Designing a Nanobody Against a YHS Domain-Containing Protein

The target is a YHS domain-containing protein from Paracoccus, or possibly one domain of it. The nanobody's site consists mainly of two helical stretches and their adjoining loops.

Target sequence: MRHLVFSFALTMLSSLPVQAQDWALGGFDPVGYADAGRAVPGRSDIATMWQGKLWHFASEENRARFESDPRSFAPDFDGICPVSLSEGQPQRGDPRYFAIIKGHLYLLRSGAAERKLRQNSETVLKHARTAWRDD

Starting nanobody: QVQLVESGGGLVQAGGSLRLSCAASGSISNVRSMGWYRQAPGKQRELVAAITRGDKTDYADSVKGRFTISRDNAKNTVYLQMNSLKPGDTAVYYCNLIIREGDDIPPYWGQGTQVTVSS

Here is the predicted structure of the unmutated complex.
């Protein structure tokens, strides 16, 4: 049976097929940012599902740490670039451009946005939080 | 799908006041925030004021104490009361909504209204 197609009906339940949109952080390890201070690729065989997305990890230890408190490692703003939010023009961050500020992970849409955030983080994040809030 | 209708701009002398209005039409079922941005000639667009569904506000430092953002939920309208206007407030003022549509957060912009403050 040569039917890549028939996996579709059964995979609707699981969402197991990997697509870039379904991968959190493009497959980078969210714990790795905090520990290594850089974007660290996760392994596809070390993963967990959280909030409808597949999260990859560089080690079993990192997966366990994430699973114990996922919100402490997940990027703020669901990975939307805070610079773009502060400008009223939301865009998804690129996992290769990031900042850790007061223990929070932020993804930026570009190197220029990363530099802008680092230069003026207090103001940018204040505006981004206002644009993001549902309260 | 959502349209923004701005009003209230114009010419005013320094020290004067204007009130901008922005009425949203169409579906806004997941509005996260509403706000005003401005762009003066030769400058980048900048935030002026924003307001959340819970009435939390944020202001640019240059307008704090002079401008007040508010809204009327029944009319889906956001207002900007601008007092003690200065020539440096001269700009095109844009209304903005940020709406969540599934996984997307598309922005919506008005066409802009000119505010000119003469000395």
């Amino acid at each position: 049976m040569r039917h890549l197609v028939f996996s579709f009906a059964l995979t609707m339940l699981s969402s197991l097929p990997v697509q870039a949109q379904d991968w959190a952080l493009g497959g980078f390890d969210p714990v790795g940012y905090a520990d290594a201070g850089r974007a660290v690729p996760g392994r596809s065989d070390i993963a967990t599902m959280w909030q409808g997305k597949l999260w990859h990890f560089a080690s079993e230890e990192n997966r366990a740490r994430f699973e114990s408190d996922p919100r402490s490692f997940a990027p703020d703003f669901d990975g939307i670039c805070p610079v773009s939010l502060s400008e009223g023009q939301p865009q998804r961050g690129d996992p290769r451009y990031f900042a850790i500020i007061k223990g929070h992970l932020y993804l930026l849409r570009s190197g220029a946005a990363e530099r802008k955030l680092r230069q003026n983080s207090e103001t940018v994040l204040k505006h981004a939080r206002t644009a993001w809030r549902d309260d | 799908q959502v349209q923004l209708v701005e009003s209230g701009g114009g010419l005013v002398q320094a020290g004067g006041s204007l009130r901008l209005s922005c009425a949203a039409s169409g579906s806004i079922s997941n509005v996260r925030s509403m706000g005003w941005y401005r762009q003066a000639p030769g400058k980048q667009r900048e935030l002026v004021a924003a307001i959340t569904r819970g009435d939390k506000t944020d202001y640019a430092d240059s307008v704090k104490g002079r401008f007040t953002i508010s809204r009327d939920n029944a009319k889906n309208t956001v207002y900007l009361q601008m007092n003690s206007l200065k020539p440096g407030d001269t700009a095109v003022y844009y209304c903005n909504l940020i709406i969540r549509e599934g996984d997307d957060i598309p922005p919506y912009w008005g066409q802009g209204t000119q505010v000119t403050v003469s000395s």

One stretch, around target residues S86 to P90, offers exposed backbone and nonpolar surface. The other, K126 to D134, mixes charged side chains with H127, T130, A131 and W132. Numbering runs sequentially along each chain, not by an antibody scheme.

All structures here are modelled, and all outcomes are computed from them rather than measured. Each trial edits the baseline, meaning the best nanobody so far.

1. What happens when T52V + I105V changes CDR2 and CDR3 together? The design ranks worse. Binder T52 rests against target T130, and binder I105 against target I80, P90 and W132. The edits remove a hydroxyl and shorten a hydrophobic side chain, but the variant cannot be placed reliably, so the cause stays open.

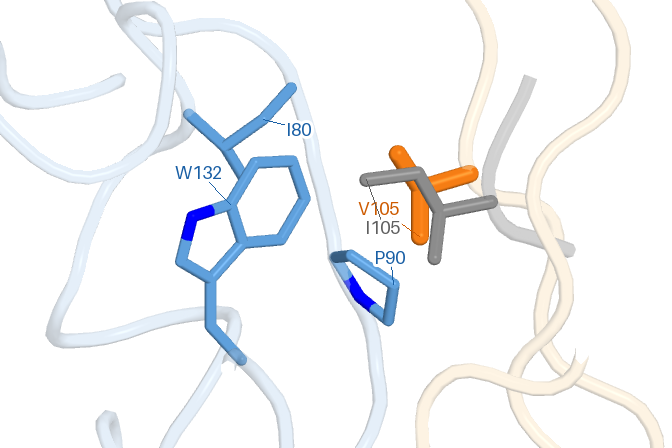
I105V is shown with the old side chain in gray, the new one in orange, and target I80, P90 and W132 in blue. These views use one predicted model apiece and draw its polar contacts as dashes; only those that persist from model to model count as bonds in the text.

2. How does R53K + G54Y fare in CDR2? Computed binding goes down. Binder R53 forms a salt bridge with target D134, while binder G54 bonds backbone to backbone with target D135. Tyrosine might crowd this loop, though there is no dependable model of the variant to check.

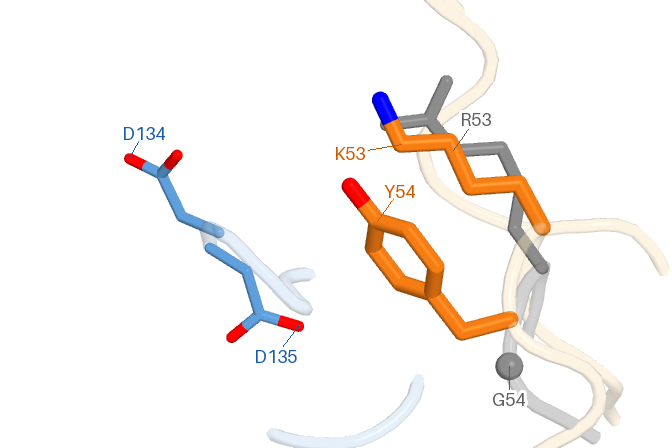
R53K + G54Y is shown beside target D134 and D135.

3. What do the aromatic rings of D58Y + N96F bring? They are predicted to impair binding severely. Binder D58 pairs with target K126 and hydrogen-bonds to H127, while binder N96 bonds to the backbone of target G88. The variant's placement is uncertain, but giving up these polar partnerships is a plausible cost.

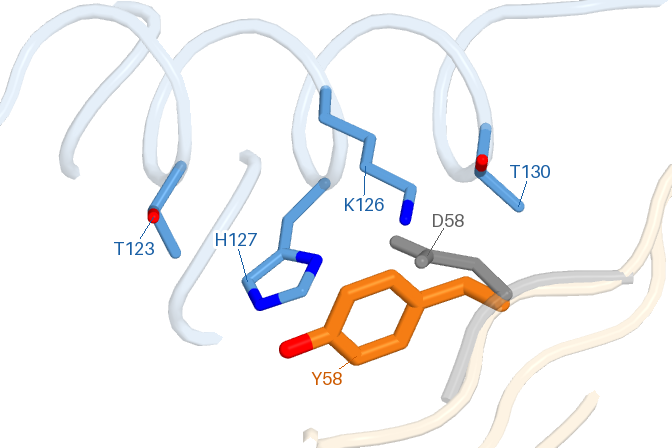
D58Y is laid onto the earlier design's pose, near target T123, K126, H127 and T130.

4. Does removing a methyl group with T52S matter? The design ranks far better and becomes the baseline. Serine lies against target T130 just as threonine does, so the contacts do not explain the gain. A smaller side chain that keeps its hydroxyl may simply fit more easily.

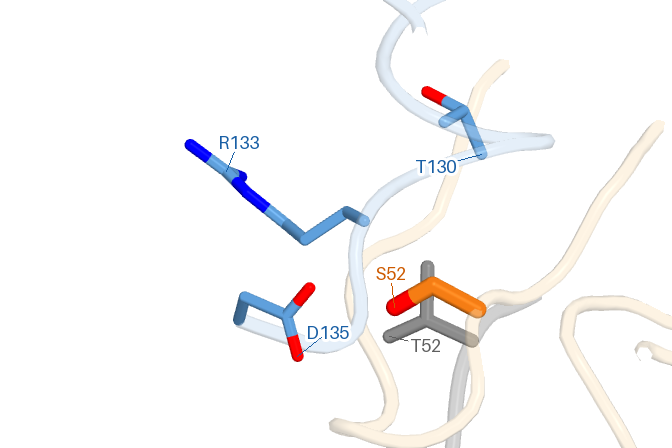
T52S is shown with target T130, R133 and D135.

5. What follows from R32P in CDR1? Computed binding goes down sharply. Binder R32 leans on target W132 and hydrogen-bonds to its backbone. Proline cannot donate a hydrogen bond and constrains the loop, which may be why no convincing bound arrangement emerges.

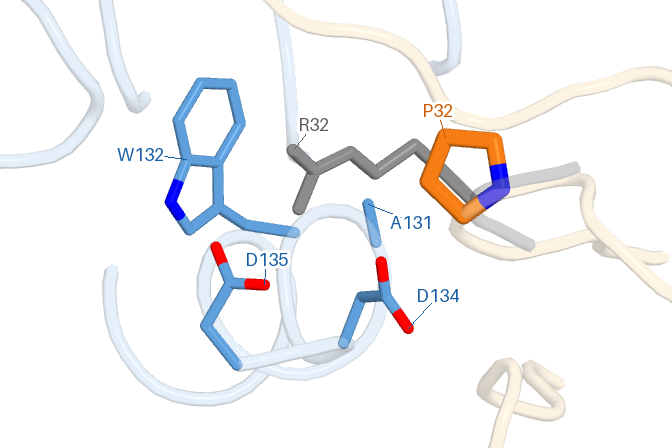
R32P is overlaid on the earlier design's pose, beside target A131, W132, D134 and D135.

6. How does A50N + R100I compare? It is computed to be unfavorable. Binder position 50 stays at the fringe of the contact, while position 100 trades a salt bridge with target D78 for packing against I80 and W132. Among other shifts, binder I105 loses contact with target W132, so the new packing may merely displace the old.

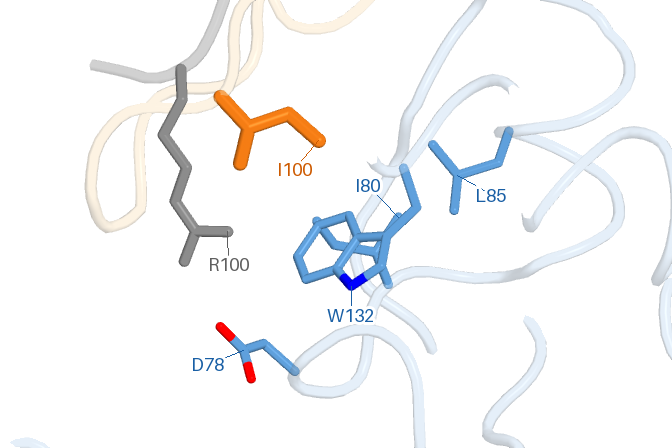
R100I is shown among target D78, I80, L85 and W132.

7. What does the longer reach of S33Q do? It is predicted to impair binding. Glutamine keeps serine's contact with target A131 and adds a hydrogen bond to its backbone, but binder D58 stops packing against target H127. An added bond may not repay a disturbance nearby.

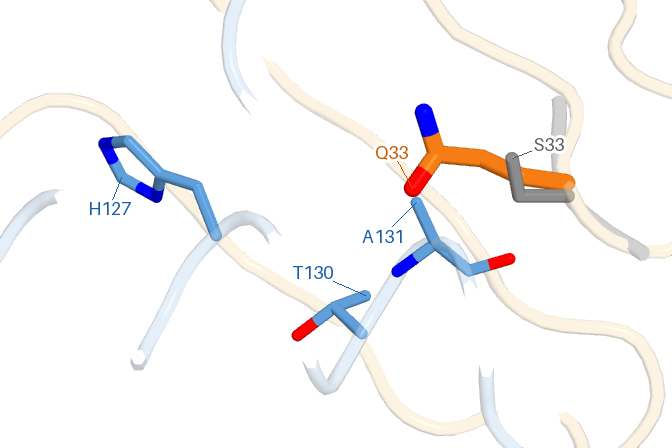
S33Q is shown facing target H127, T130 and A131.

8. Where does I105L + P107A leave the design? Computed binding goes up, and both edits join the baseline. Leucine covers the same target residues as isoleucine, I80, P90 and W132, while alanine keeps proline's contact with target Q89 but leaves P90. CDR3 may settle more comfortably, though neither edit can be credited alone.

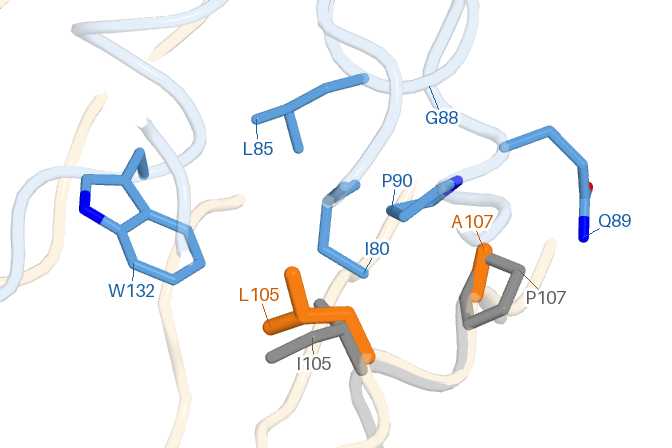
I105L + P107A is shown against target I80, L85, G88, Q89, P90 and W132.

9. What if D58S replaces an acid with a small neutral residue? The design ranks worse. Serine retains the hydrogen bond to target H127 and the contact with T130, but loses the salt bridge to K126 and the packing against K126 and H127. The hydrogen bond is apparently only part of what aspartate supplies.

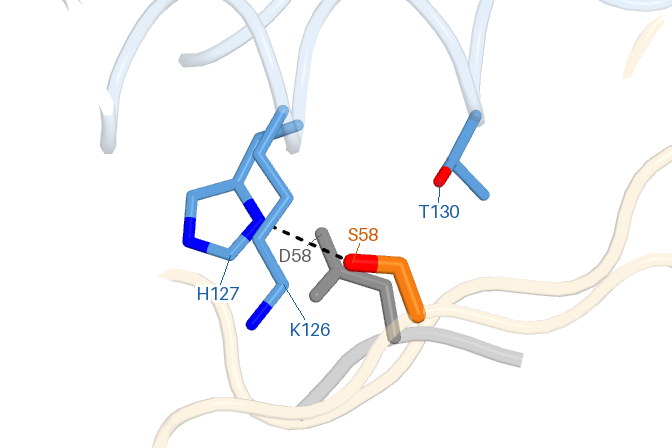
D58S is shown with target K126, H127 and T130.

10. What comes of relocating a negative charge through G54E + D103V? The pair is computed to be unfavorable. Binder position 54, formerly just brushing target D135, gains a salt bridge to target R133. Binder position 103 gives up its bridge to target K53 and only grazes R92. That loss, or the loss of glycine's flexibility, may outweigh the new pairing.

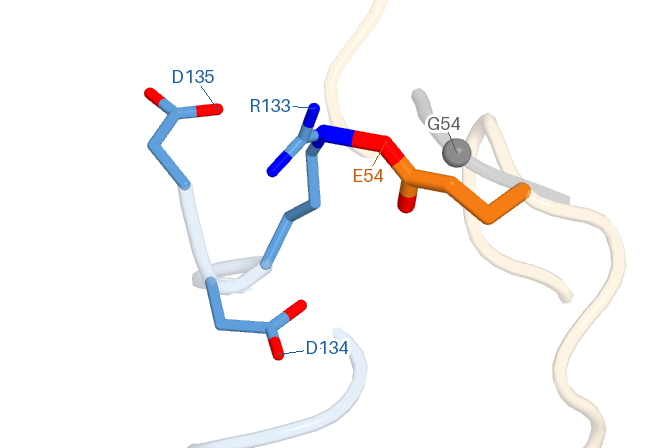
G54E is shown near target R133, D134 and D135.

11. How are the chemically conservative edits R53K + N96Q received? The design ranks far worse, and its position on the target is unresolved. In the baseline, binder R53 pairs with target D134 and binder N96 bonds to the backbone of target G88. Glutamine's extra length could spoil the latter bond, but its effect is not isolated.

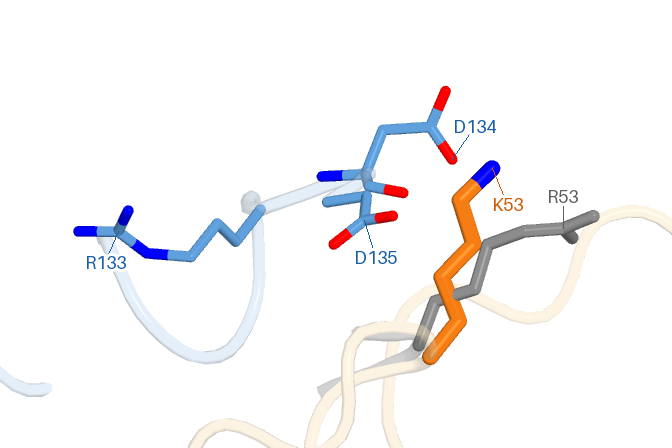
R53K is placed on the earlier design's pose, near target R133, D134 and D135.

12. What happens when D58L supplies a similar shape without the charge? It is computed to be strongly unfavorable. Leucine still lies against target K126, H127 and T130, but the salt bridge and hydrogen bond vanish, and binder S52 loses its packing with target T130. Since D58S keeps the hydrogen bond and costs less, polar chemistry seems to matter more here than shape.

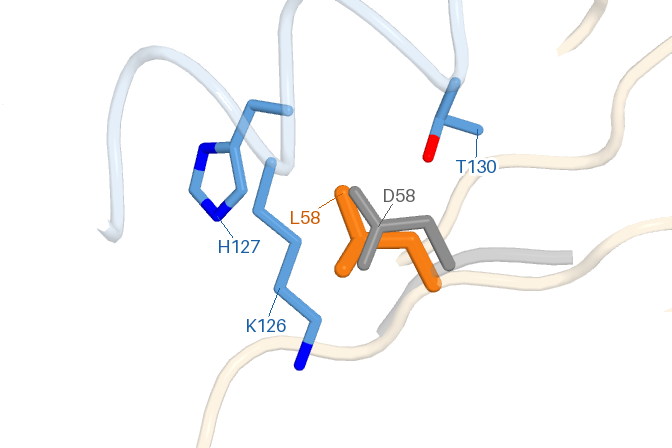
D58L is shown beside target K126, H127 and T130.

13. What is the effect of removing two arginines with R32S + R53G? It is predicted to improve binding, and the pair enters the baseline. Binder S32 bonds to the backbone of target A131 as well as W132. Glycine gives up the salt bridge to target D134, but binder S52 and the G54 backbone now hydrogen-bond to that residue, and binder R100 bonds to the target W132 backbone. Shorter side chains may let the loops approach more closely.

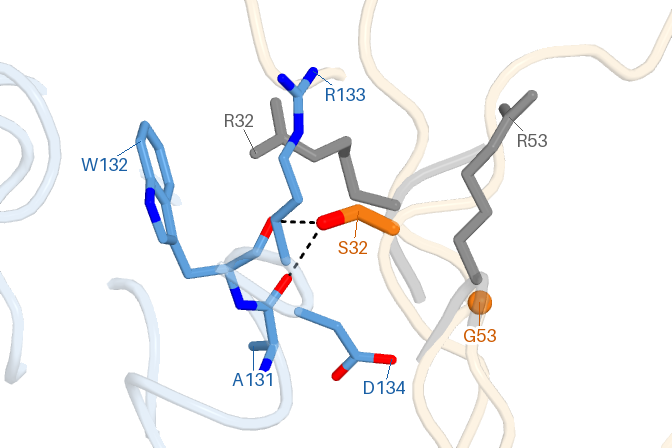
R32S + R53G is shown with target A131, W132, R133 and D134.

14. And if S32E puts an acid in CDR1? Computed binding goes down steeply, with no trustworthy model of the complex. Serine can donate hydrogen bonds to the backbone of target A131 and W132. A charged glutamate side chain cannot, which may account for the drop.

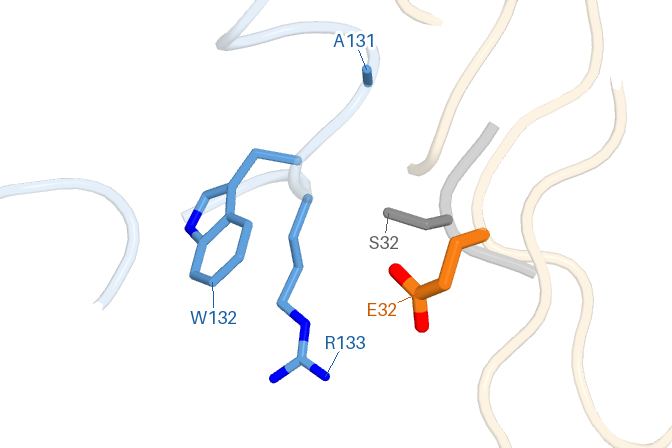
S32E is superimposed on the earlier design's pose, by target A131, W132 and R133.

15. Does the extra carbon of V31I register? The design ranks about the same, and the baseline stands. Neither side chain makes lasting contact with the target, which fits the neutral result.

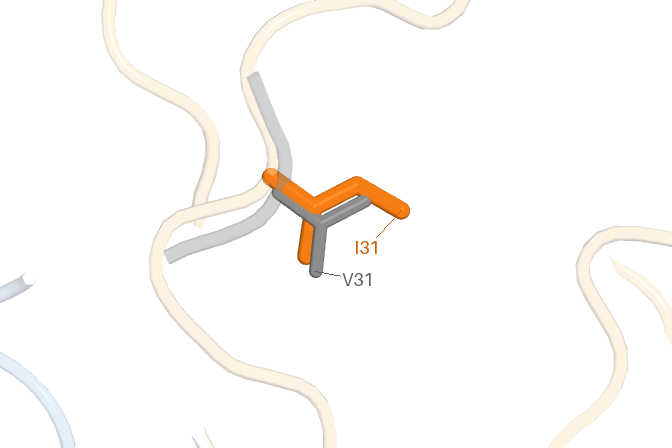
V31I is shown with no target residue close enough to draw.

16. What does G53V + I98L deliver? It is predicted to impair binding. Valine, like glycine, only skims target D134, while leucine keeps isoleucine's contact with target P90 but loses G88. Binder R100 also loses its bond to the target W132 backbone, and either loss could contribute.

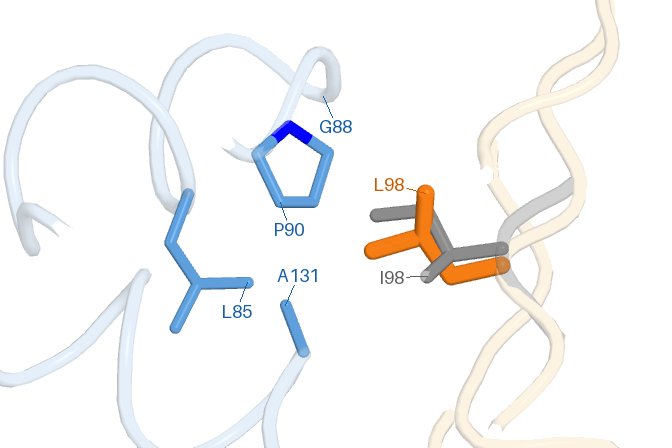
I98L is shown among target L85, G88, P90 and A131.

17. How does D55S + Y59W turn out? Computed binding is essentially unchanged, and neither edit is kept. Binder position 55 loses a marginal contact with target D134, and position 59 remains peripheral to target K126 and H127. Binder S52 loses its bond to target D134, perhaps offset as binder K64 no longer sits near the like-charged target K126.

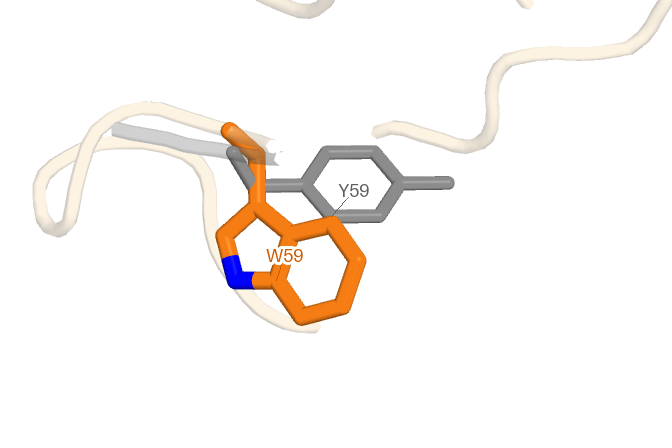
Y59W is shown without target residues, none being near enough to draw.

18. What about placing a ring in CDR2 with G53H? It is computed to be roughly neutral, so glycine stays. Where glycine hardly reaches the target, histidine rests on target R133, and binder V31 and S32 gain hydrogen bonds to that residue. Binder R100 also pairs with target D78. These gains may be cancelled by the bonds lost from binder S32 to target W132 and from binder S52 and G54 to target D134.

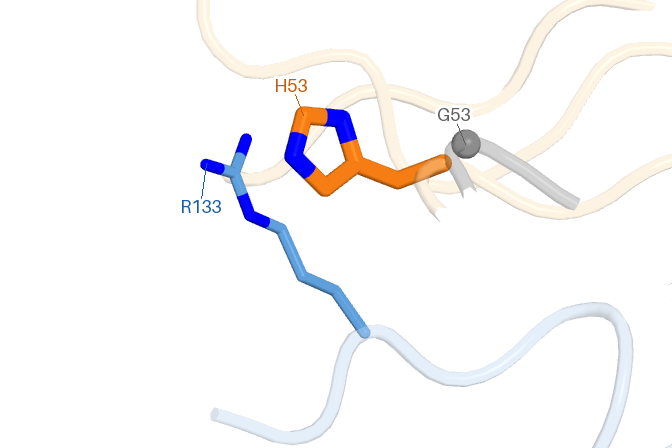
G53H is shown next to target R133.

The best design carries R32S + T52S + R53G + I105L + P107A. It ranks far better than the start, and its interface is predicted with confidence.

Final nanobody: QVQLVESGGGLVQAGGSLRLSCAASGSISNVSSMGWYRQAPGKQRELVAAISGGDKTDYADSVKGRFTISRDNAKNTVYLQMNSLKPGDTAVYYCNLIIREGDDLPAYWGQGTQVTVSS

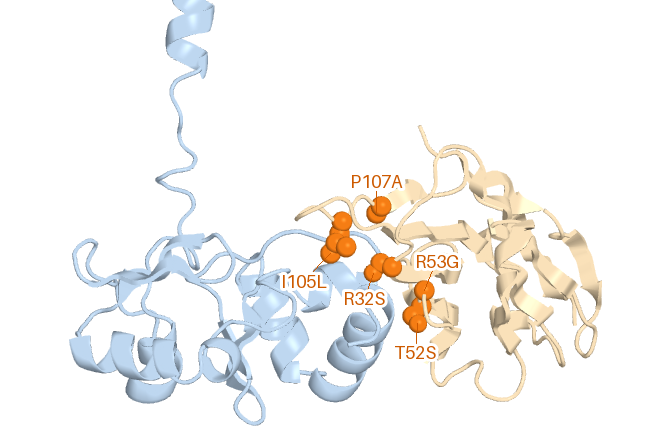
The final complex is shown with the target in pale blue, the binder in pale orange, and side chains that differ from the start as orange spheres.

What, then, does this target want? Along target K126 to D134, the predictions favor compact polar residues: binder D58 to engage target K126 and H127, and binder S52 beside target T130 and D134. They also favor binder S32 together with G53, the serine bonding to the backbone of target A131 and W132, although histidine is tolerated at 53.

Around target G88, the favored design keeps hydrogen bonds from binder Y37, N96 and W109, though none is tested alone. Binder I98, L105 and A107 add nonpolar packing across target I80, G88 to P90, and W132.

The predictions argue against replacing binder D58, against proline or glutamate at 32, and against glutamine at 33. Larger residues at 96 also look risky, on the evidence of paired edits only. Throughout, a new contact has to be weighed against those it displaces.